# Reshaping a nanobody against an anti-anti-sigma factor

A glutamate projects from a helix of the Actinoplanes anti-anti-sigma factor, its negative charge right beside a hydrophobic valine and leucine. This protein is our target, and the starting nanobody is modelled across that mixed surface.

Target sequence: MDFSIERDTDRAGKTTYLLLGGDFDRSAHRDLRRALKEAFSRARQGRVVLDMARVDELSSECVEVLLTGYTHALRGGHGYEVTNARGHVRLLLEATGLCPRREDDTLYAPVWLTGDVADAV

Starting nanobody: QVQLVESGGGSVQAGGSLRLSCAASGKTSGIIVNGWFRQAPGKEREGVAALFRRSGITYYADSVKGRFTVSLDNAKNTVYLQMNSLKPEDTALYYCAALAVESGGGKPETASNYWGQGTQVTVSA

Predicted complex (target, then binder):
Amino acid sequence: MDFSIERDTDRAGKTTYLLLGGDFDRSAHRDLRRALKEAFSRARQGRVVLDMARVDELSSECVEVLLTGYTHALRGGHGYEVTNARGHVRLLLEATGLCPRREDDTLYAPVWLTGDVADAV
Amino acid sequence: QVQLVESGGGSVQAGGSLRLSCAASGKTSGIIVNGWFRQAPGKEREGVAALFRRSGITYYADSVKGRFTVSLDNAKNTVYLQMNSLKPEDTALYYCAALAVESGGGKPETASNYWGQGTQVTVSA
Repeated sequence: MDFSIERDTDRAGKTTYLLLGGDFDRSAHRDLRRALKEAFSRARQGRVVLDMARVDELSSECVEVLLTGYTHALRGGHGYEVTNARGHVRLLLEATGLCPRREDDTLYAPVWLTGDVADAV
Repeated sequence: QVQLVESGGGSVQAGGSLRLSCAASGKTSGIIVNGWFRQAPGKEREGVAALFRRSGITYYADSVKGRFTVSLDNAKNTVYLQMNSLKPEDTALYYCAALAVESGGGKPETASNYWGQGTQVTVSA
């Protein structure tokens, strides 16, 4: 299935955006992992934002990659945010803790993964 | 469906050790994260440890870091929590948990959380 990953860095160099599109099946996980590693390498102390507006499907392999991205960001002091997920993908990301369940939920952390911001599952 | 069964809880004096086990059965191939949680009387449930199955990355709550170790035996489908240097404040009901993401065979991916029934750990001064 077709997927795309486009990287875009803001003018200040503080935020790296990953624009994800299409169907992230099992075969996509290596490319996604590589893109995240590159984004964190370039960001150093900045933020990485994943834009999911055009994502139609996520495999379990890709969900794990996204979860490890959160843990890497926490350890490295990076901002890490998943935005614009919709439909079934949003529900999947909420269930895994990668997206907040409520609009006013400011805790961006997988709800059952441990760390400084653990929450109940 | 996944079933999780904890064992290994009990009573121990401060400074002692215990190893909790969490045996998983059923459709376990979809599990991507295993976790341990605990709930002390009158307190909210809190995360203790997590293990990412594909990468092997682990995480620990600050209160247990350096004292607890999570590990996996793939052959037995069993996740362990080794608890050393136990303190009275570690007294709680300990739950194992799993996050599974299932491929739907032409359906969208779904996520399910599974919980064991809990095993009591009591640490006396």

Every structure, gain, loss and tie described here is a computational estimate, not a measurement. Each mutant is compared with the reference, the best design so far. Numbering is sequential along each chain and follows no antibody scheme.

## 1. Y59F

The binder's Y59, in CDR2, rests against target T71, R75 and T114. Placed in the reference, Y59F leaves predicted binding about where it was. Phenylalanine keeps T71 and R75 and trades T114 for L113, suggesting that the hydroxyl adds little.

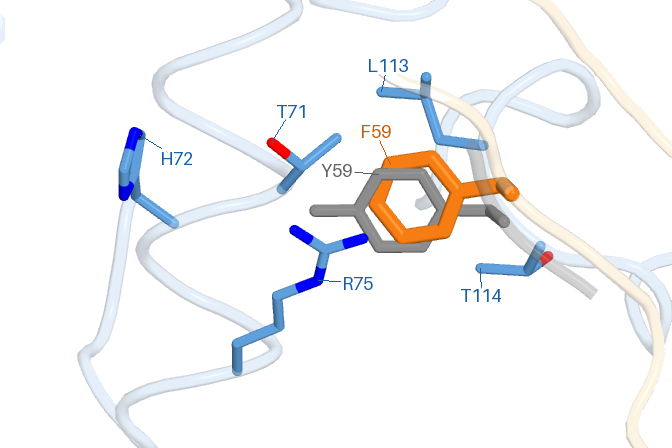
Y59F near target T71, R75, L113 and T114, with the old side chain gray, the new one orange and target residues blue. Dashes in these pictures mark polar contacts in a single prediction; only those that persist from model to model count as bonds in the text.

## 2. V33A

In CDR1, V33 touches target W112 and L113. Next to the reference, the V33A mutant is predicted to bind about equally well. The binder shifts and alanine retains only W112, so the L113 contact seems dispensable.

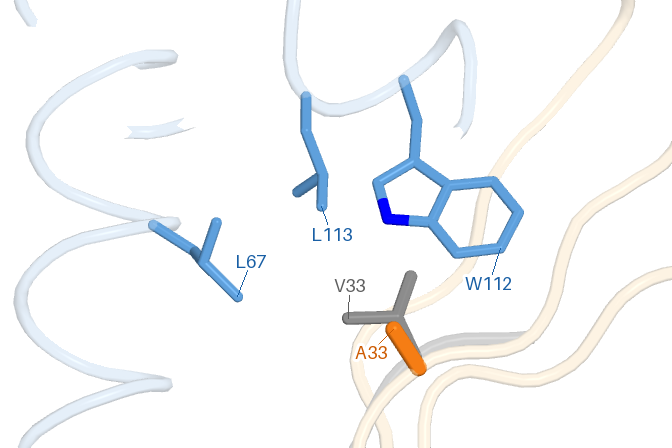
V33A with target L67, W112 and L113.

## 3. V101A

V101A shortens a CDR3 residue lying against target S60 and L92. The predicted outcome is no real change in affinity. Alanine only grazes S60, and binder R54 loses its hydrogen bond there, though a new contact between binder P108 and target S59 may compensate.

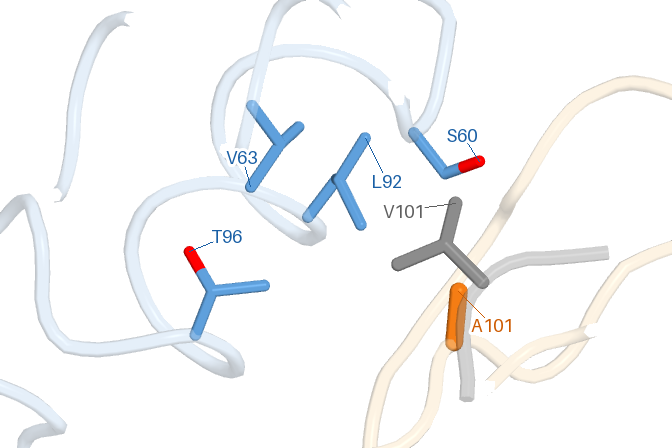
V101A with target S60, V63, L92 and T96.

## 4. A111V

CDR3's A111 just reaches target L92, A95 and T96. Introducing A111V leaves modelled binding essentially unmoved. Valine sits more snugly against A95 and T96, but binder E109 now lies near target E57, and repulsion between these acids may offset the benefit.

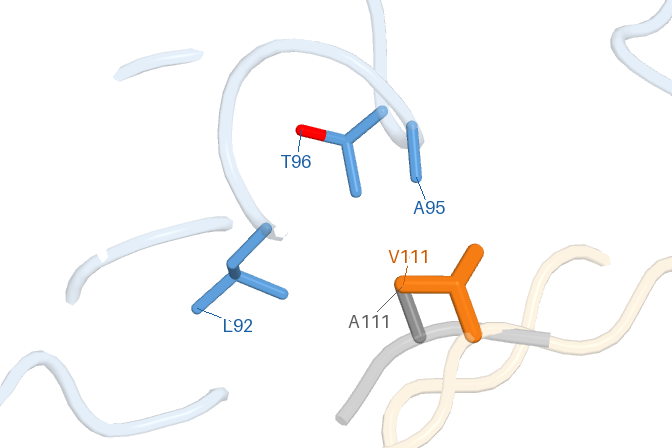
A111V with target L92, A95 and T96.

## 5. P108G

P108, also in CDR3, leans on target H88. The P108G mutant is expected to bind about as well as the reference. In a shifted pose, glycine only brushes target E57 and H88, while binder E109 picks up target L92. The rigid proline ring appears unnecessary.

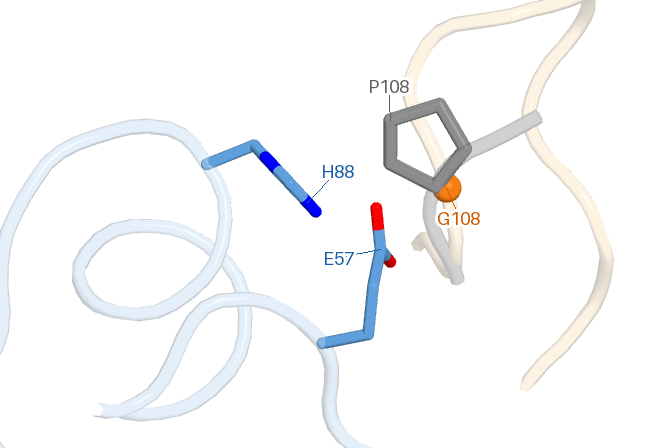
P108G with target E57 and H88.

## 6. L99H

L99H replaces a CDR3 leucine nestled against target T96 and W112. The prediction is a large loss of affinity. No reliable pose emerges, so the new contacts are unknown, but a polar imidazole plausibly suits this largely hydrophobic spot poorly.

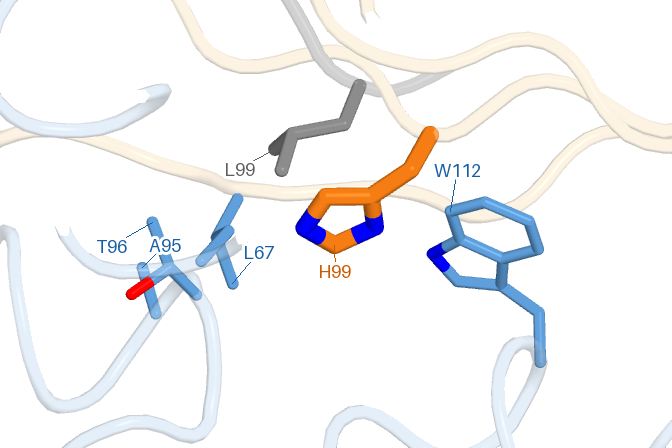
L99H with target L67, A95, T96 and W112.

## 7. G35N+F52V

Binder G35, in CDR1, skims target W112, while F52, in CDR2, covers target E64, L67, T68 and L113. Together, G35N+F52V shift predicted binding unfavorably. The binder cannot be placed with confidence. Asparagine may crowd the interface, or valine may leave a gap where the ring was, and this pair cannot separate the two effects.

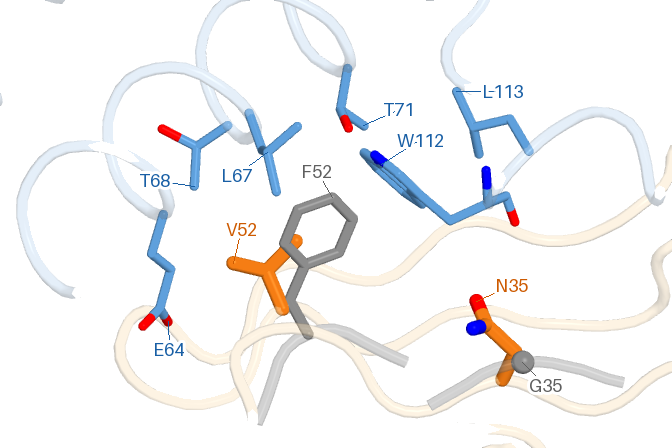
G35N+F52V with target E64, L67, T68, W112 and L113.

## 8. S55A

CDR2's S55 is linked to target E64 by a backbone hydrogen bond. Compared with the reference, S55A is computed to bind about equally well. The bond survives a shift in pose, as one might expect of an interaction that needs no serine hydroxyl.

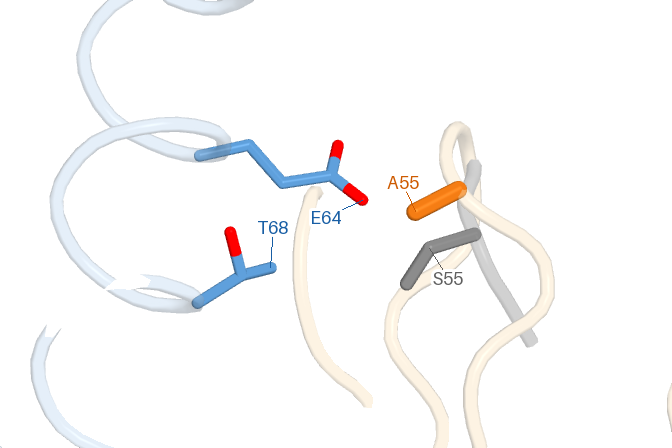
S55A with target E64 and T68.

## 9. S55N

S55N changes the same serine, backbone-bonded to target E64, into a larger amide. The predicted result is a loss of affinity. There is no trustworthy pose to inspect, but since serine and alanine both fit, space may be tight here. The starting design is still the reference.

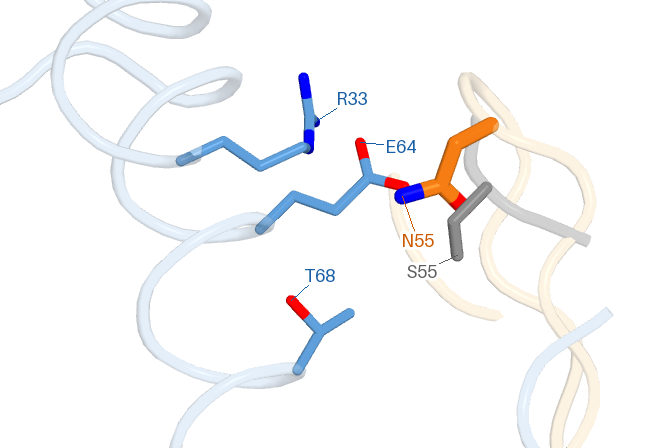
S55N with target R33, E64 and T68.

## 10. Y59D

Y59D puts an acid in place of the binder tyrosine that lies on target T71, R75 and T114. The replacement shifts predicted binding strongly in the binder's favor and joins the reference.

Aspartate still touches T71 and R75, and now forms a salt bridge with the arginine. The pose adjusts, and binder Y60 gains a backbone hydrogen bond to R75 too. Since tyrosine and phenylalanine perform alike, the complementary charge is the likely advantage.

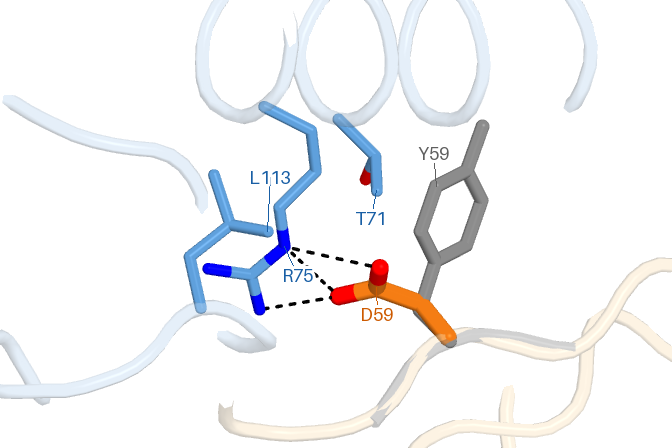
Y59D with target T71, R75 and L113, the old binder laid onto the new pose.

## 11. L99F+S103Y

In the new reference, binder L99 only lightly contacts target L67 and W112, and its CDR3 neighbor S103 grazes target S60. Next to that design, L99F+S103Y is predicted to bind worse.

Phenylalanine presses on target L67, T96 and Y108, while the tyrosine finds no stable partner. The binder moves, separating its F52 from target L67 and its D59 from target T71. Extra bulk at position 99 may disturb the fit, although neither replacement is tested alone.

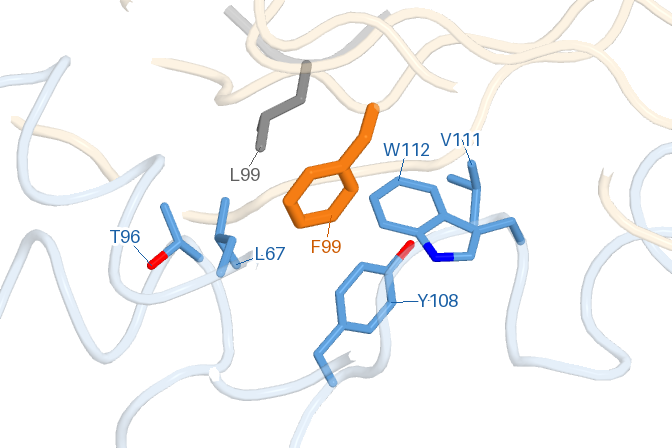
L99F with target L67, T96, Y108 and W112.

## 12. R54S+S103Y

CDR2's R54 lies along target E61 and E64, with a salt bridge to E61, a hydrogen bond to S60 and a backbone hydrogen bond to E64. Binder S103 scarcely reaches S60. For R54S+S103Y, the predicted outcome is a gain of affinity, and both replacements are carried forward.

Serine keeps only the backbone bond, and Y103 takes over hydrogen bonding to S60. Binder K107 also gains a salt bridge with target E57. These CDR3 interactions may outweigh the lost arginine contacts, but the credit belongs to the pair.

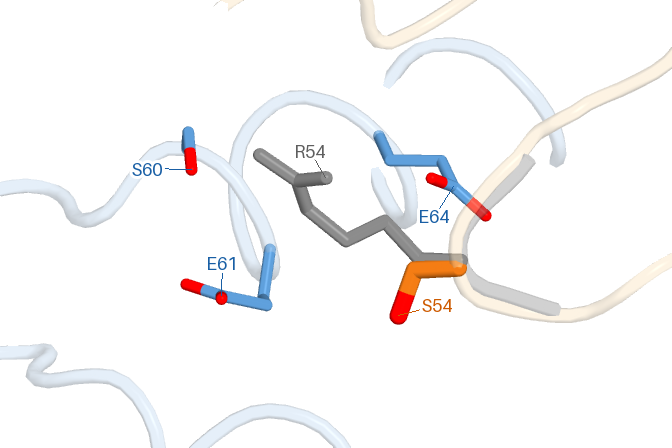
R54S with target S60, E61 and E64.

## 13. R53P

R53, in CDR2, makes only glancing contact with target E64. Added to the reference, R53P leaves computed binding about the same and is not kept. Proline settles against E64, which gains a hydrogen bond from binder S54 and loses one from binder S55, apparently an even trade.

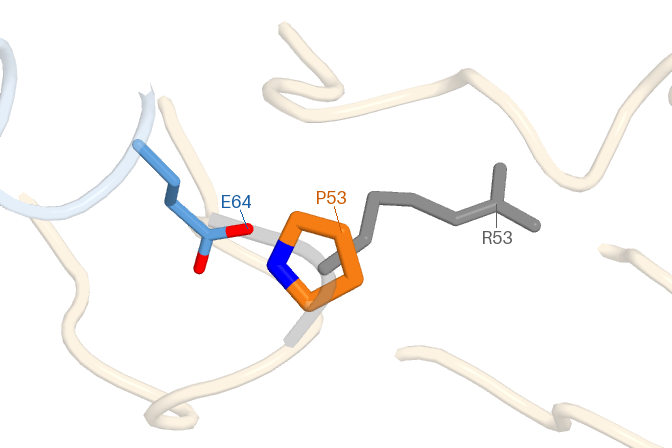
R53P with target E64.

## 14. F52H

The binder's F52 ring now lies over target E64, L67 and T68. Relative to the reference, F52H is predicted to bind far worse. Histidine touches the same residues, so the contacts do not explain the drop. Perhaps its smaller, more polar ring is costlier to bury.

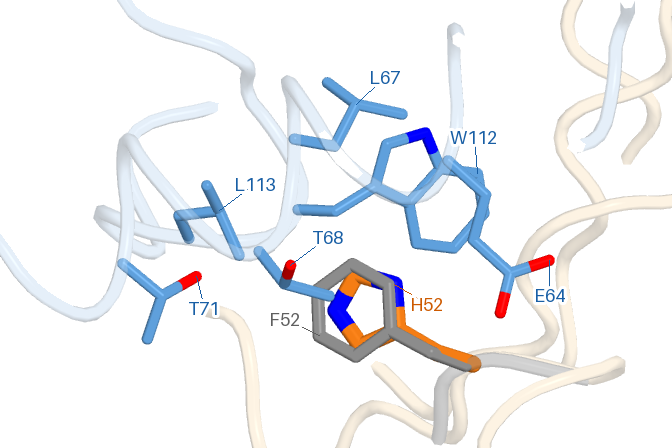
F52H with target E64, L67, T68 and their neighbors.

## 15. S54Y

S54Y enlarges the binder serine that holds target E64 through a backbone hydrogen bond. Predicted affinity rises, and this mutant becomes the reference.

Tyrosine preserves that bond, spreads over target S60, E61 and E64, and hydrogen bonds to S60. Binder R53 adds a backbone hydrogen bond to E64. The ring probably helps by covering surface that serine leaves open, with less flexibility than the original arginine.

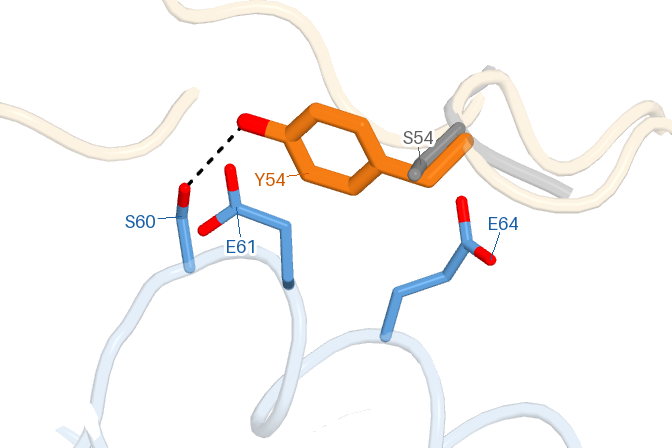
S54Y with target S60, E61 and E64.

## 16. A50P+Y54K

Binder A50, in CDR2, has no lasting target contact, while Y54 covers target S60, E61 and E64. Placing A50P+Y54K in the reference sharply weakens predicted binding, so neither replacement is kept.

Proline reaches target L113. Lysine touches E61 and retains the backbone bond to E64, but loses S60 and forms no salt bridge despite the nearby acids. Losing the aromatic ring, straining the backbone with proline, or both could be responsible.

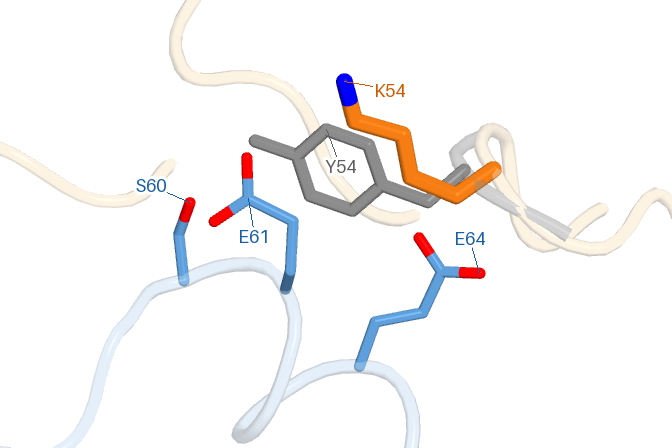
Y54K with target S60, E61 and E64.

## What this target wants from a binder

The best design overall is R54Y+Y59D+S103Y. It is predicted to bind far better than the start, and its interface is modelled with confidence.

Final sequence: QVQLVESGGGSVQAGGSLRLSCAASGKTSGIIVNGWFRQAPGKEREGVAALFRYSGITDYADSVKGRFTVSLDNAKNTVYLQMNSLKPEDTALYYCAALAVEYGGGKPETASNYWGQGTQVTVSA

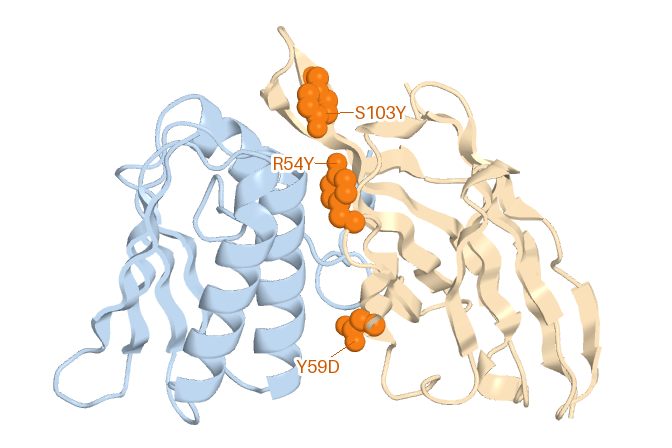
The final complex, with the target pale blue, the binder pale orange and the side chains that differ from the start as orange spheres.

The predictions favor a CDR2 fitted along the target helix. That means an acid at binder position 59 facing target R75, a hydrophobic aromatic ring at 52 over target L67 and T68, and a tyrosine at 54 across target S60, E61 and E64. Backbone hydrogen bonds tie binder positions 53 to 55 to E64, the projecting glutamate, and a small residue suits position 55.

In CDR3, they favor keeping leucine at 99, beside target T96. Binder Y103 bonds to target S60 and binder K107 pairs with target E57, though neither contribution is isolated. In the starting design, binder positions 33, 101, 108 and 111 tolerate the modest changes tried, without predicted benefit.

The predictions argue against histidine at binder position 52 or 99 and asparagine at 55. G35N, F52V, L99F, A50P and Y54K also deserve caution, although each appears only as half of an unfavorable pair.